# Edits to a nanobody designed against a DUF2294 domain-containing protein

The target was a DUF2294 domain-containing protein from unclassified Leptolyngbyaceae.

Target sequence: MSQSEQTIGQLERDLSQRLQALYRHRLGHRIGKVTCQMFEQKLAIVLEDSLTLPEQLIIEDGCSKLADEVHDQIERLLQPEIKSLIEEIFEVEVVDLLTDAKLETGRTGMIAVLDKIPEVRNPDAIPKVNRKKAVT

Starting nanobody (VHH), numbered sequentially along the chain: EVQLVESGGGLVQTGGSLRLSCTASGSISTFFLLGWYRQVPGTQYELVAGIFSNGNTAYEDSVKGRFTISRDNAKNTLYLQMNSLKPEDTGMYYCAGHVLLLQSVSWGQGTQVTVSS

Predicted structure:
């Protein structure tokens, strides 16, 4: 099916499902809820329950600095594949992928900055920041 | 599955040294993270040192500068050199290997380290 025949919501849901599959396939980890929201040329992503078994074990002892290092190593494995998934699904180039995690709550947040707005059936449904102030 | 067996624990005085070994039944290069955990009975496990598949190492702050993790892939053996030991280092030390694809941890049986004052 051509991407231009899909809605932005369909692409967002597809990304959510494929992120869950990526974590399962690469890390053997079942993440929780995935929230994906496109706005302008950006994609916001939140992963619930994103901590892997090594990270969970380390955090239980309160050593947050070592847990951060383990998380960073896991992120280095995933970032190229997450970038590729976004590029494949939305048919765009990812200019930046910004990621951070709150290990105490198990959330990972990401912002992907894209090179263009994806071609979709419902482009007006993509939220926009009001960029025209006081047009005279 | 890879089996892990620790050795080298024992009783040592404060300021002493021990070297722990962990021998694997197969290739240790398959582990994303291979590390040493310790536990005092009734407490949680604490990862004290880890070595990643890319060779990077990380240490818990209280052992940094005193402990050194290393591996010999040809011998399928992980090491922990423990220097300047303190009574707070007393515990059961476990070798553990993390395989990300399986979301699994292989654990050894543990070796006791006791540091007397």
């Amino acid at each position: 099916m051509s991407q231009s025949e899909q809605t932005i919501g369909q692409l967002e849901r597809d990304l959510s499902q494929r992120l869950q599959a990526l974590y399962r396939h690469r890390l053997g980890h079942r993440i929780g809820k995935v929230t994906c929201q496109m706005f302008e040329q950006k994609l916001a992503i939140v992963l619930e329950d994103s901590l892997t078994l090594p990270e969970q074990l380390i955090i239980e002892d309160g050593c947050s600095k070592l847990a951060d290092e383990v998380h960073d190593q896991i992120e280095r494995l995933l970032q190229p594949e997450i970038k590729s998934l976004i590029e494949e699904i939305f048919e765009v180039e990812v200019v930046d992928l910004l990621t951070d995690a709150k290990l105490e709550t198990g959330r990972t947040g990401m912002i992907a900055v894209l090179d263009k707005i994806p071609e979709v059936r419902n482009p007006d449904a993509i939220p926009k920041v009001n960029r025209k102030k006081a047009v005279t | 599955e890879v089996q892990l067996v620790e050795s080298g624990g024992g009783l040592v005085q404060t300021g002493g040294s021990l070297r722990l070994s962990c021998t694997a039944s197969g290739s240790i290069s398959t582990f994303f993270l291979l590390g040493w955990y310790r536990q005092v009975p009734g407490t949680q496990y604490e990862l004290v040192a880890g070595i990643f598949s890319n060779g990077n190492t990380a240490y818990e702050d209280s052992v940094k500068g005193r402990f050194t993790i290393s591996r010999d892939n040809a011998k399928n053996t992980l090491y922990l050199q423990m220097n300047s030991l303190k009574p707070e280092d007393t515990g059961m030390y476990y070798c553990a290997g993390h395989v990300l694809l399986l979301q699994s941890v292989s654990w050894g049986q543990g070796t006791q380290v006791t540091v007397s004052s």

All structures and binding effects described here were predicted by computation rather than measured.

## p.Phe32Leu and p.Tyr59Ile

With p.Phe32Leu in CDR1 and p.Tyr59Ile in CDR2, the binder was predicted to bind less avidly than the starting design. Both edits exchanged aromatic rings for smaller aliphatic side chains. Neither design could be placed reliably on the target, so contacts could not explain the loss.

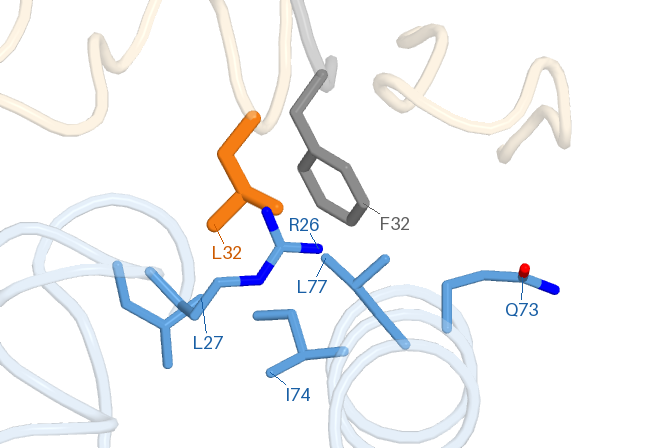
p.Phe32Leu with target Leu27, Gln73, Ile74 and Leu77, showing the old side chain in gray, the new one in orange and target residues in blue. Only one of the repeated predictions is pictured each time, with dashes for its possible hydrogen bonds; a bond that most other predictions lack is treated as absent in the text.

## p.Phe52Ser and p.Gln103Leu

The computed effect of p.Phe52Ser in CDR2 and p.Gln103Leu in CDR3 was to weaken binding relative to the start. One loop lost an aromatic ring and the other became more hydrophobic, but the binding geometry remained uncertain.

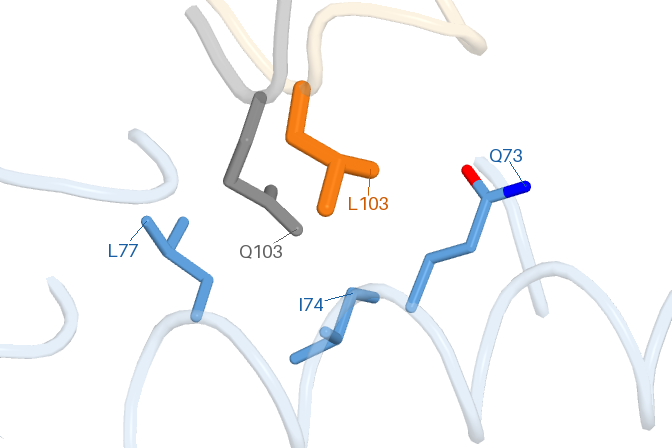
p.Gln103Leu with target Gln73, Ile74 and Leu77, the old binder superimposed on the new pose.

## p.Ala58Asn and p.Gln103Phe

Together, p.Ala58Asn in CDR2 and p.Gln103Phe in CDR3 weakened predicted binding. The added amide and aromatic ring produced no dependable complex to interpret, and the starting design was retained.

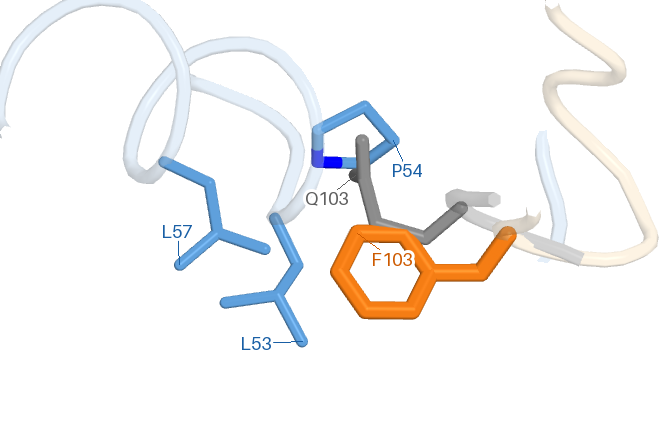
p.Gln103Phe with target Leu53, Pro54 and Leu57, the old binder superimposed on the new pose.

## p.Phe52Leu, p.Leu100Phe and p.Leu101Glu

The mutant combining p.Phe52Leu in CDR2 with p.Leu100Phe and p.Leu101Glu in CDR3 lost predicted affinity relative to the start. It shifted aromatic bulk between loops and added a negative charge, but its placement was too uncertain to reveal a cause.

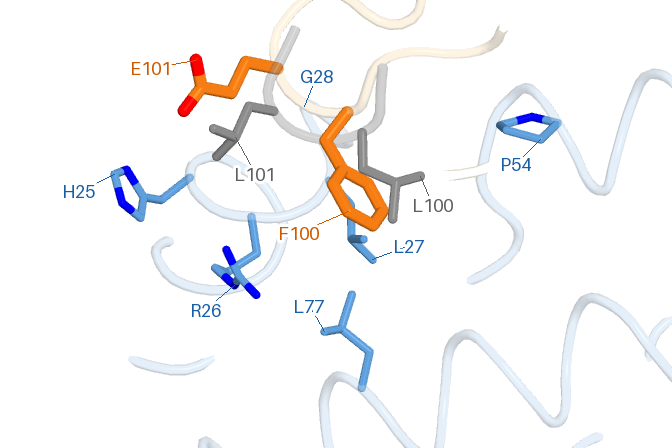
p.Leu100Phe and p.Leu101Glu with target His25 to Gly28, Pro54 and Leu77.

## p.Leu102Asn

According to the model, p.Leu102Asn in CDR3 probably left recognition of the target about the same. A polar amide defined the complex no better than leucine had, and the starting design remained the best design so far.

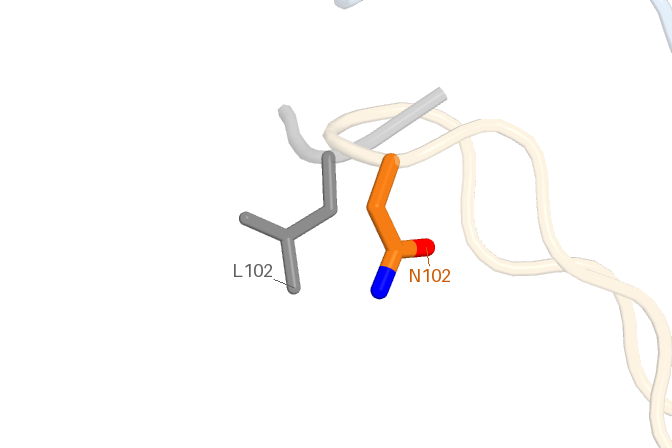
p.Leu102Asn, with no target residue near enough to be drawn.

## p.Asn54Asp

Relative to the best design so far, p.Asn54Asp in CDR2 made the modelled interaction neither appreciably stronger nor weaker. The asparagine had no assignable partner, and the similarly sized, negatively charged aspartate only grazed target Gln73. This mutant was set aside.

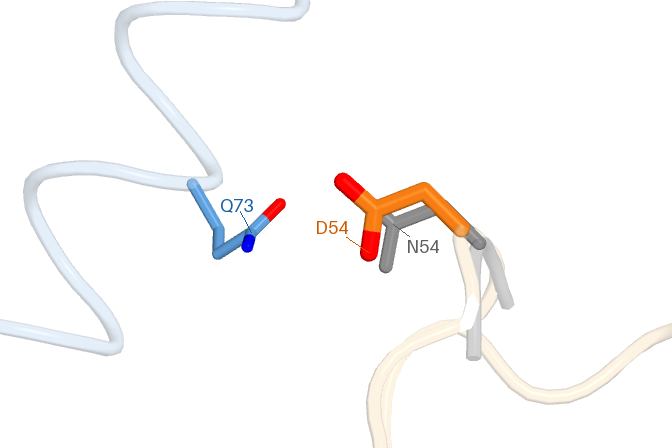
p.Asn54Asp with target Gln73.

## p.Ala58Leu

With p.Ala58Leu in CDR2, the binder was expected to bind more avidly than the start. The complex was now well defined, with the new leucine resting against target helix residues Leu66 and Glu69. The longer side chain plausibly reached nonpolar surface, including the hydrocarbon stem of the glutamate, that alanine was too short to cover and asparagine too polar to suit. The edit was carried forward.

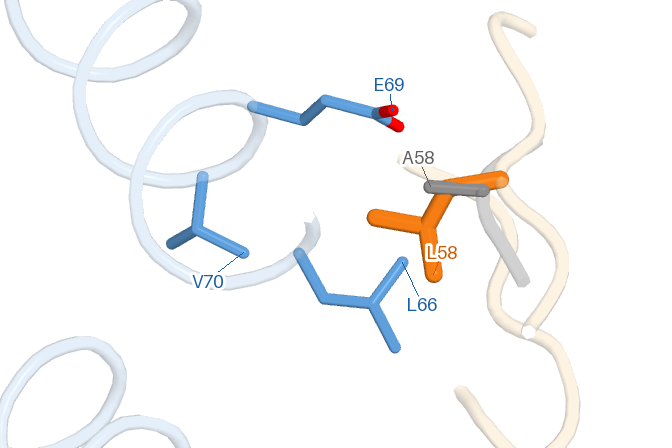
p.Ala58Leu with target Leu66, Glu69 and Val70.

## p.His98Val and p.Ser104Thr

The predicted effect of p.His98Val and p.Ser104Thr, both in CDR3, was to weaken binding relative to the Leu58 design. Valine preserved the histidine's contact with target Pro54, whereas threonine lost the serine's marginal contact with target Leu53. Binder Tyr37 gained packing against target Leu66, but binder Leu47 and Val105 parted from target Ile58 and Leu53, respectively. These hydrophobic losses may have outweighed the gain, and the mutant was dropped.

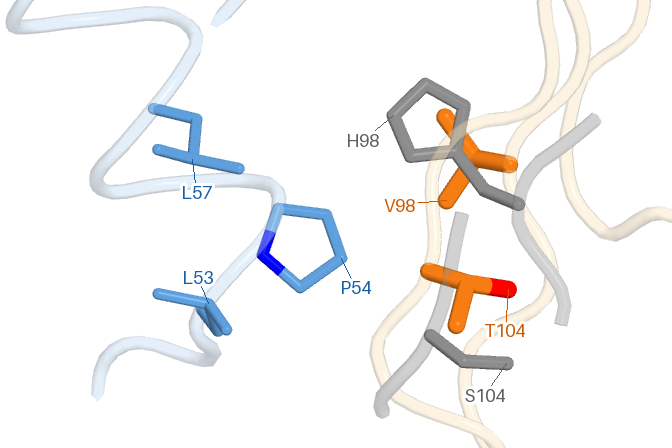
p.His98Val and p.Ser104Thr with target Leu53, Pro54 and Leu57.

## p.Leu101Pro

The CDR3 edit p.Leu101Pro had essentially no effect on predicted binding. Leucine had skimmed target Arg24 to Gly28, whereas proline, which restricts the backbone, settled against target Leu27. Binder Leu102 gained packing and a backbone-to-backbone hydrogen bond with that same residue. Meanwhile, binder Leu100 left target Leu27, Thr52 and Pro54 for Leu77. Gains and losses apparently balanced, and the Leu58 design was retained.

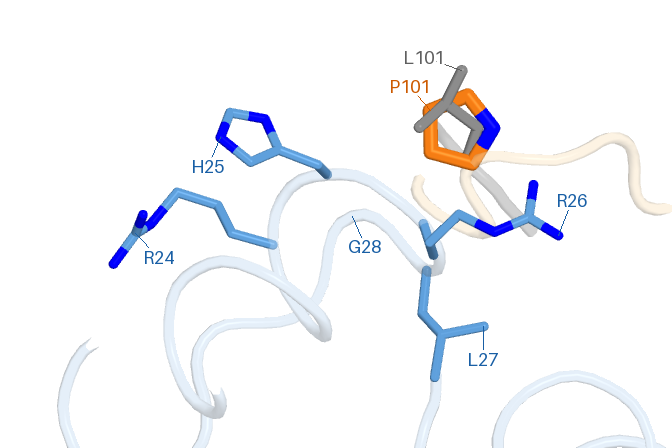
p.Leu101Pro with target Arg24 to Gly28.

## p.Phe32Trp, p.Leu58Trp and p.His98Gly

The mutant carrying p.Phe32Trp, p.Leu58Trp and p.His98Gly, one in each CDR, showed a large loss of predicted affinity. Binder Phe32 had lain against target Gln73, Ile74 and Leu77, binder Leu58 against target Leu66 and Glu69, and binder His98 against target Pro54. The mutant had no reliable placement and was discarded. The tryptophans may have crowded the target helix, or glycine may have loosened CDR3.

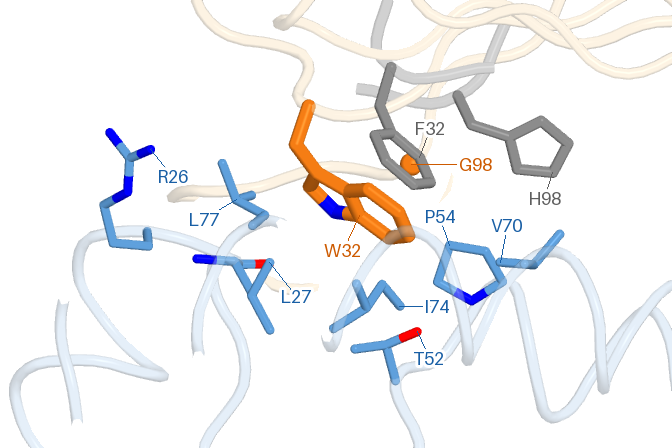
p.Phe32Trp and p.His98Gly with target Leu27, Pro54, Val70, Ile74 and Leu77.

## p.Asn54Asp, p.Leu101Pro and p.Leu102Phe

According to the model, p.Asn54Asp in CDR2 with p.Leu101Pro and p.Leu102Phe in CDR3 probably enhanced recognition greatly over the Leu58 design. Binder Leu102 had lacked a stable partner. Its replacement nestled among target Leu27, Thr52, Pro54 and Ile74 and formed a main-chain hydrogen bond with target Leu27. Binder Pro101 again met target Leu27, while binder Leu100 exchanged target Thr52, Pro54 and Ile74 for Leu77. At binder position 54, a hydrogen bond to target Gln73 dwindled to a slight contact.

The aspartate and proline had each been neutral alone, although the former was tested in the starting design. This suggested that phenylalanine, perhaps positioned by proline, helped by filling the largely nonpolar site that binder Leu100 vacated. All three edits were carried forward.

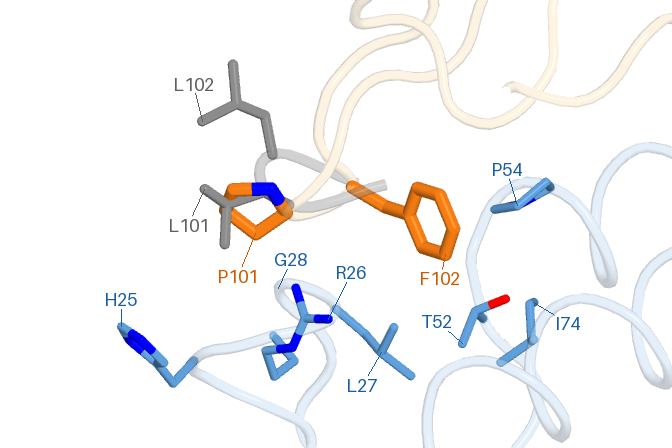
p.Leu102Phe and p.Leu101Pro with target Leu27, Thr52, Pro54 and Ile74.

## p.His98Val and p.Phe102Leu

Relative to the best design so far, p.His98Val and p.Phe102Leu in CDR3 made the computed interaction much weaker. Valine still met target Pro54, but leucine only brushed target Leu27 and Gly28, losing the phenylalanine's packing and backbone hydrogen bond. Binder Leu100 also left target Leu77, and binder Gln44 lost its hydrogen bond to the backbone of target Glu60. Removal of the ring seemed the likelier cause, and the mutant was rejected.

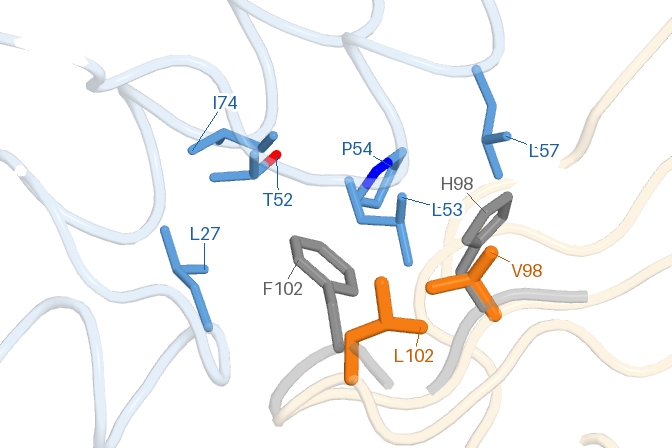
p.Phe102Leu and p.His98Val with target Leu27, Thr52, Pro54 and Ile74.

## p.Asn56Thr and p.Phe102Tyr

With p.Asn56Thr in CDR2 and p.Phe102Tyr in CDR3, the binder was predicted to bind far less avidly than the best design so far. Threonine hydrogen-bonded to target Gln73, where asparagine had only skirted target Gln73 and Arg76. Tyrosine, however, lost the phenylalanine's packing and backbone bond, making only faint contact with target Leu27 and Gly28. Its hydroxyl may have been too bulky or polar for the site. Neither edit was kept.

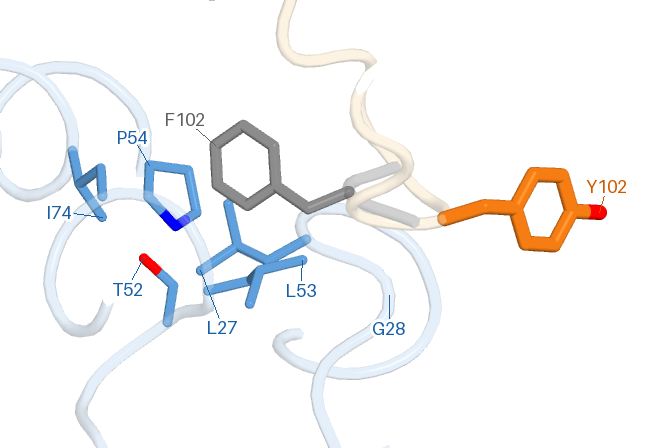
p.Phe102Tyr with target Leu27, Gly28, Thr52, Pro54 and Ile74.

## p.Ser53Asp and p.His98Val

The modelled effect of p.Ser53Asp in CDR2 and p.His98Val in CDR3 was to strengthen binding over the best design so far. Aspartate lightly contacted target Gln73, where serine had had no persistent partner, and valine kept the contact with target Pro54. Binder Asp54 gained a hydrogen bond to target Gln73, while binder Phe102 and Trp107 gained packing against target Leu53 and Leu57, respectively. The bond from binder Gln44 to target Glu60 was lost.

A compact, nonpolar valine may have let its neighbours approach more closely. However, it had also appeared in two mutants that fared worse, so its own contribution remained uncertain. Both edits were carried forward.

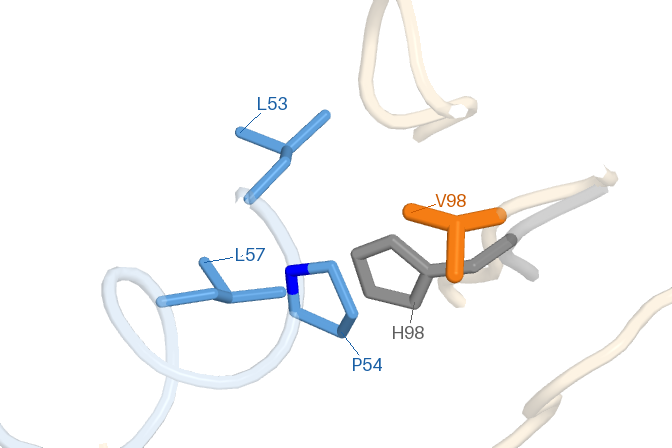
p.His98Val with target Leu53, Pro54 and Leu57.

## p.Phe52Gln

The CDR2 edit p.Phe52Gln greatly weakened predicted binding compared with the best design so far. Phenylalanine had covered target Val70 and Gln73, and with glutamine the binder could no longer be positioned reliably. A flexible, polar amide was presumably a poor substitute for a flat hydrophobic ring on this helix. Phenylalanine was retained.

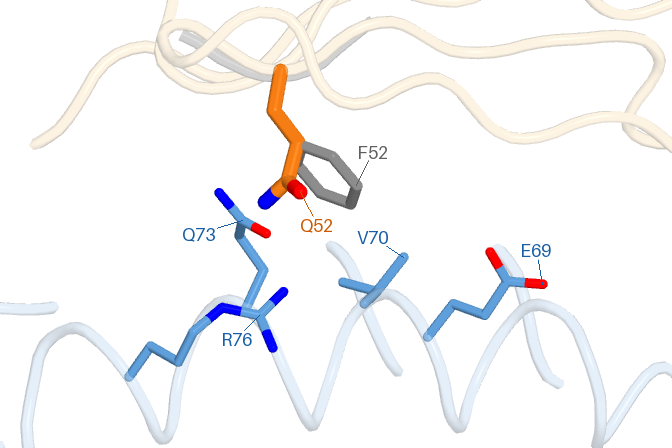
p.Phe52Gln with target Glu69, Val70, Gln73 and Arg76, the mutant superimposed on the earlier design's pose.

## p.Pro101Leu and p.Phe102Leu

The mutant restoring two original CDR3 residues, p.Pro101Leu and p.Phe102Leu, showed a large loss of predicted affinity. Binder Leu101 still met target Leu27, but binder Leu102 had no lasting contact, and the binder shifted on the target. Binder Leu100 returned to target Thr52 and Ile74, and binder Tyr37 moved from target Leu57 to Leu66. Binder Leu47 and Leu58 lost target Ile58 and Leu66, respectively. The proline and phenylalanine thus appeared to help seat the whole interface, and both were retained.

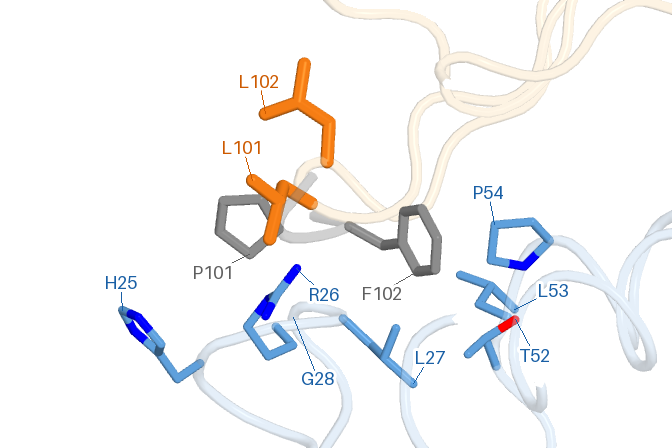
p.Phe102Leu and p.Pro101Leu with target His25 to Gly28 and Thr52 to Pro54.

## p.Phe32Thr, p.Asp53Tyr and p.Phe102Leu

According to the model, p.Phe32Thr, p.Asp53Tyr and p.Phe102Leu, one in each CDR, probably impaired recognition severely. They removed the CDR1 ring from target Gln73 and Ile74, added bulk where aspartate had grazed target Gln73, and took the CDR3 ring out of its hydrophobic site. No dependable complex remained from which to separate these effects, and the mutant was discarded.

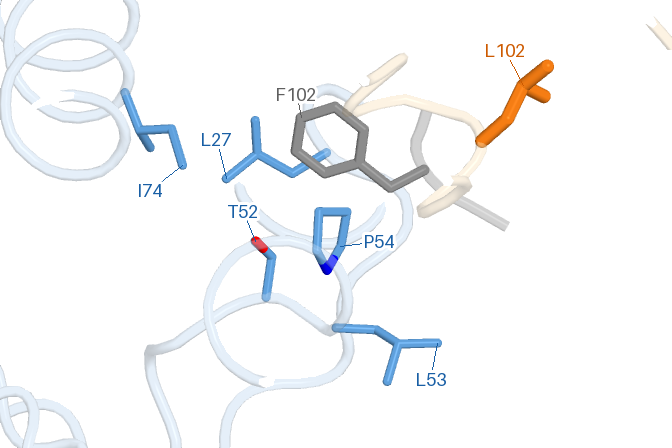
p.Phe102Leu with target Leu27, Thr52, Leu53, Pro54 and Ile74.

## p.Phe32Leu, p.Phe52Leu and p.Asn56Asp

Relative to the best design so far, p.Phe32Leu in CDR1 with p.Phe52Leu and p.Asn56Asp in CDR2 made the predicted interaction much weaker. The two rings had together covered target Val70, Gln73 and Ile74, while the asparagine had lain at the edge of target Gln73 and Arg76. The mutant's placement was uncertain, and it was not kept. The leucines may have covered too little of the helix, although the new charge could also have contributed.

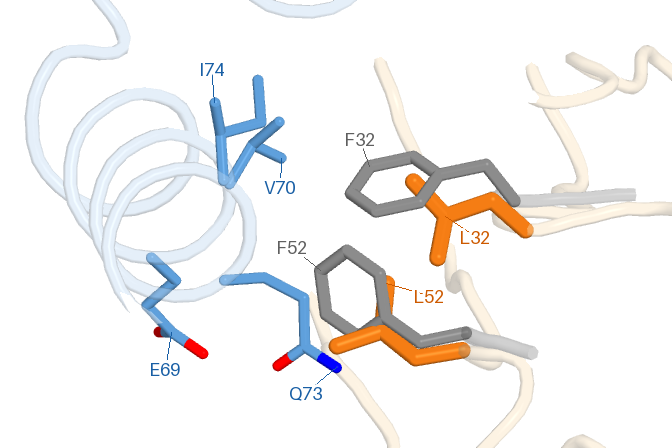
p.Phe32Leu and p.Phe52Leu with target Glu69, Val70, Gln73 and Ile74, the mutant superimposed on the earlier design's pose.

## The final design and what the predictions favored

The best design overall carried p.Ser53Asp, p.Asn54Asp, p.Ala58Leu, p.His98Val, p.Leu101Pro and p.Leu102Phe. It had a confidently modelled interface and was predicted to bind far better than the start.

Final sequence: EVQLVESGGGLVQTGGSLRLSCTASGSISTFFLLGWYRQVPGTQYELVAGIFDDGNTLYEDSVKGRFTISRDNAKNTLYLQMNSLKPEDTGMYYCAGVVLPFQSVSWGQGTQVTVSS

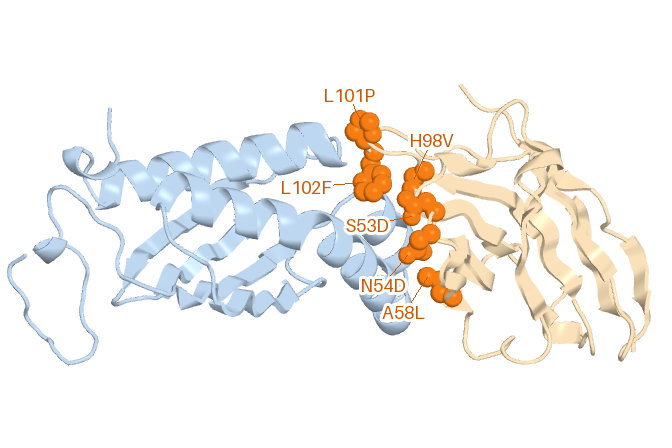
The whole final complex, with the target in pale blue, the binder in pale orange and side chains that differ from the start as orange spheres.

The predictions favored a binder that covered the target's largely hydrophobic helical surface with closely fitted nonpolar side chains. In CDR3, this meant Phe102 lying among target Leu27, Thr52, Leu53, Pro54 and Ile74, with its backbone bonded to target Leu27. Binder Val98, Leu100, Pro101 and Val105 extended that patch. Along the target helix from Leu66 to Ile74, the preferred binder residues were leucine at 58 and phenylalanine at 32 and 52. Single edits supported the choices at 52 and 58, whereas those at 32 and 102 were inferred from combined edits.

Binder framework residues Tyr37, Leu47 and Trp107 together covered target Leu57, Ile58 and Leu66. Polar support included a hydrogen bond from binder Asp54 to target Gln73 and a salt bridge from binder Asp61 to target Lys65, although binder Lys64 placed a like charge nearby.

The predictions disfavored glutamine at binder position 52, as well as mutants that shrank or enlarged Phe32, put tryptophan or asparagine at 58, or replaced Phe102 with leucine or even tyrosine. Hydrophobic character alone did not appear to suffice: each side chain also needed the size and shape to fit its patch of the target.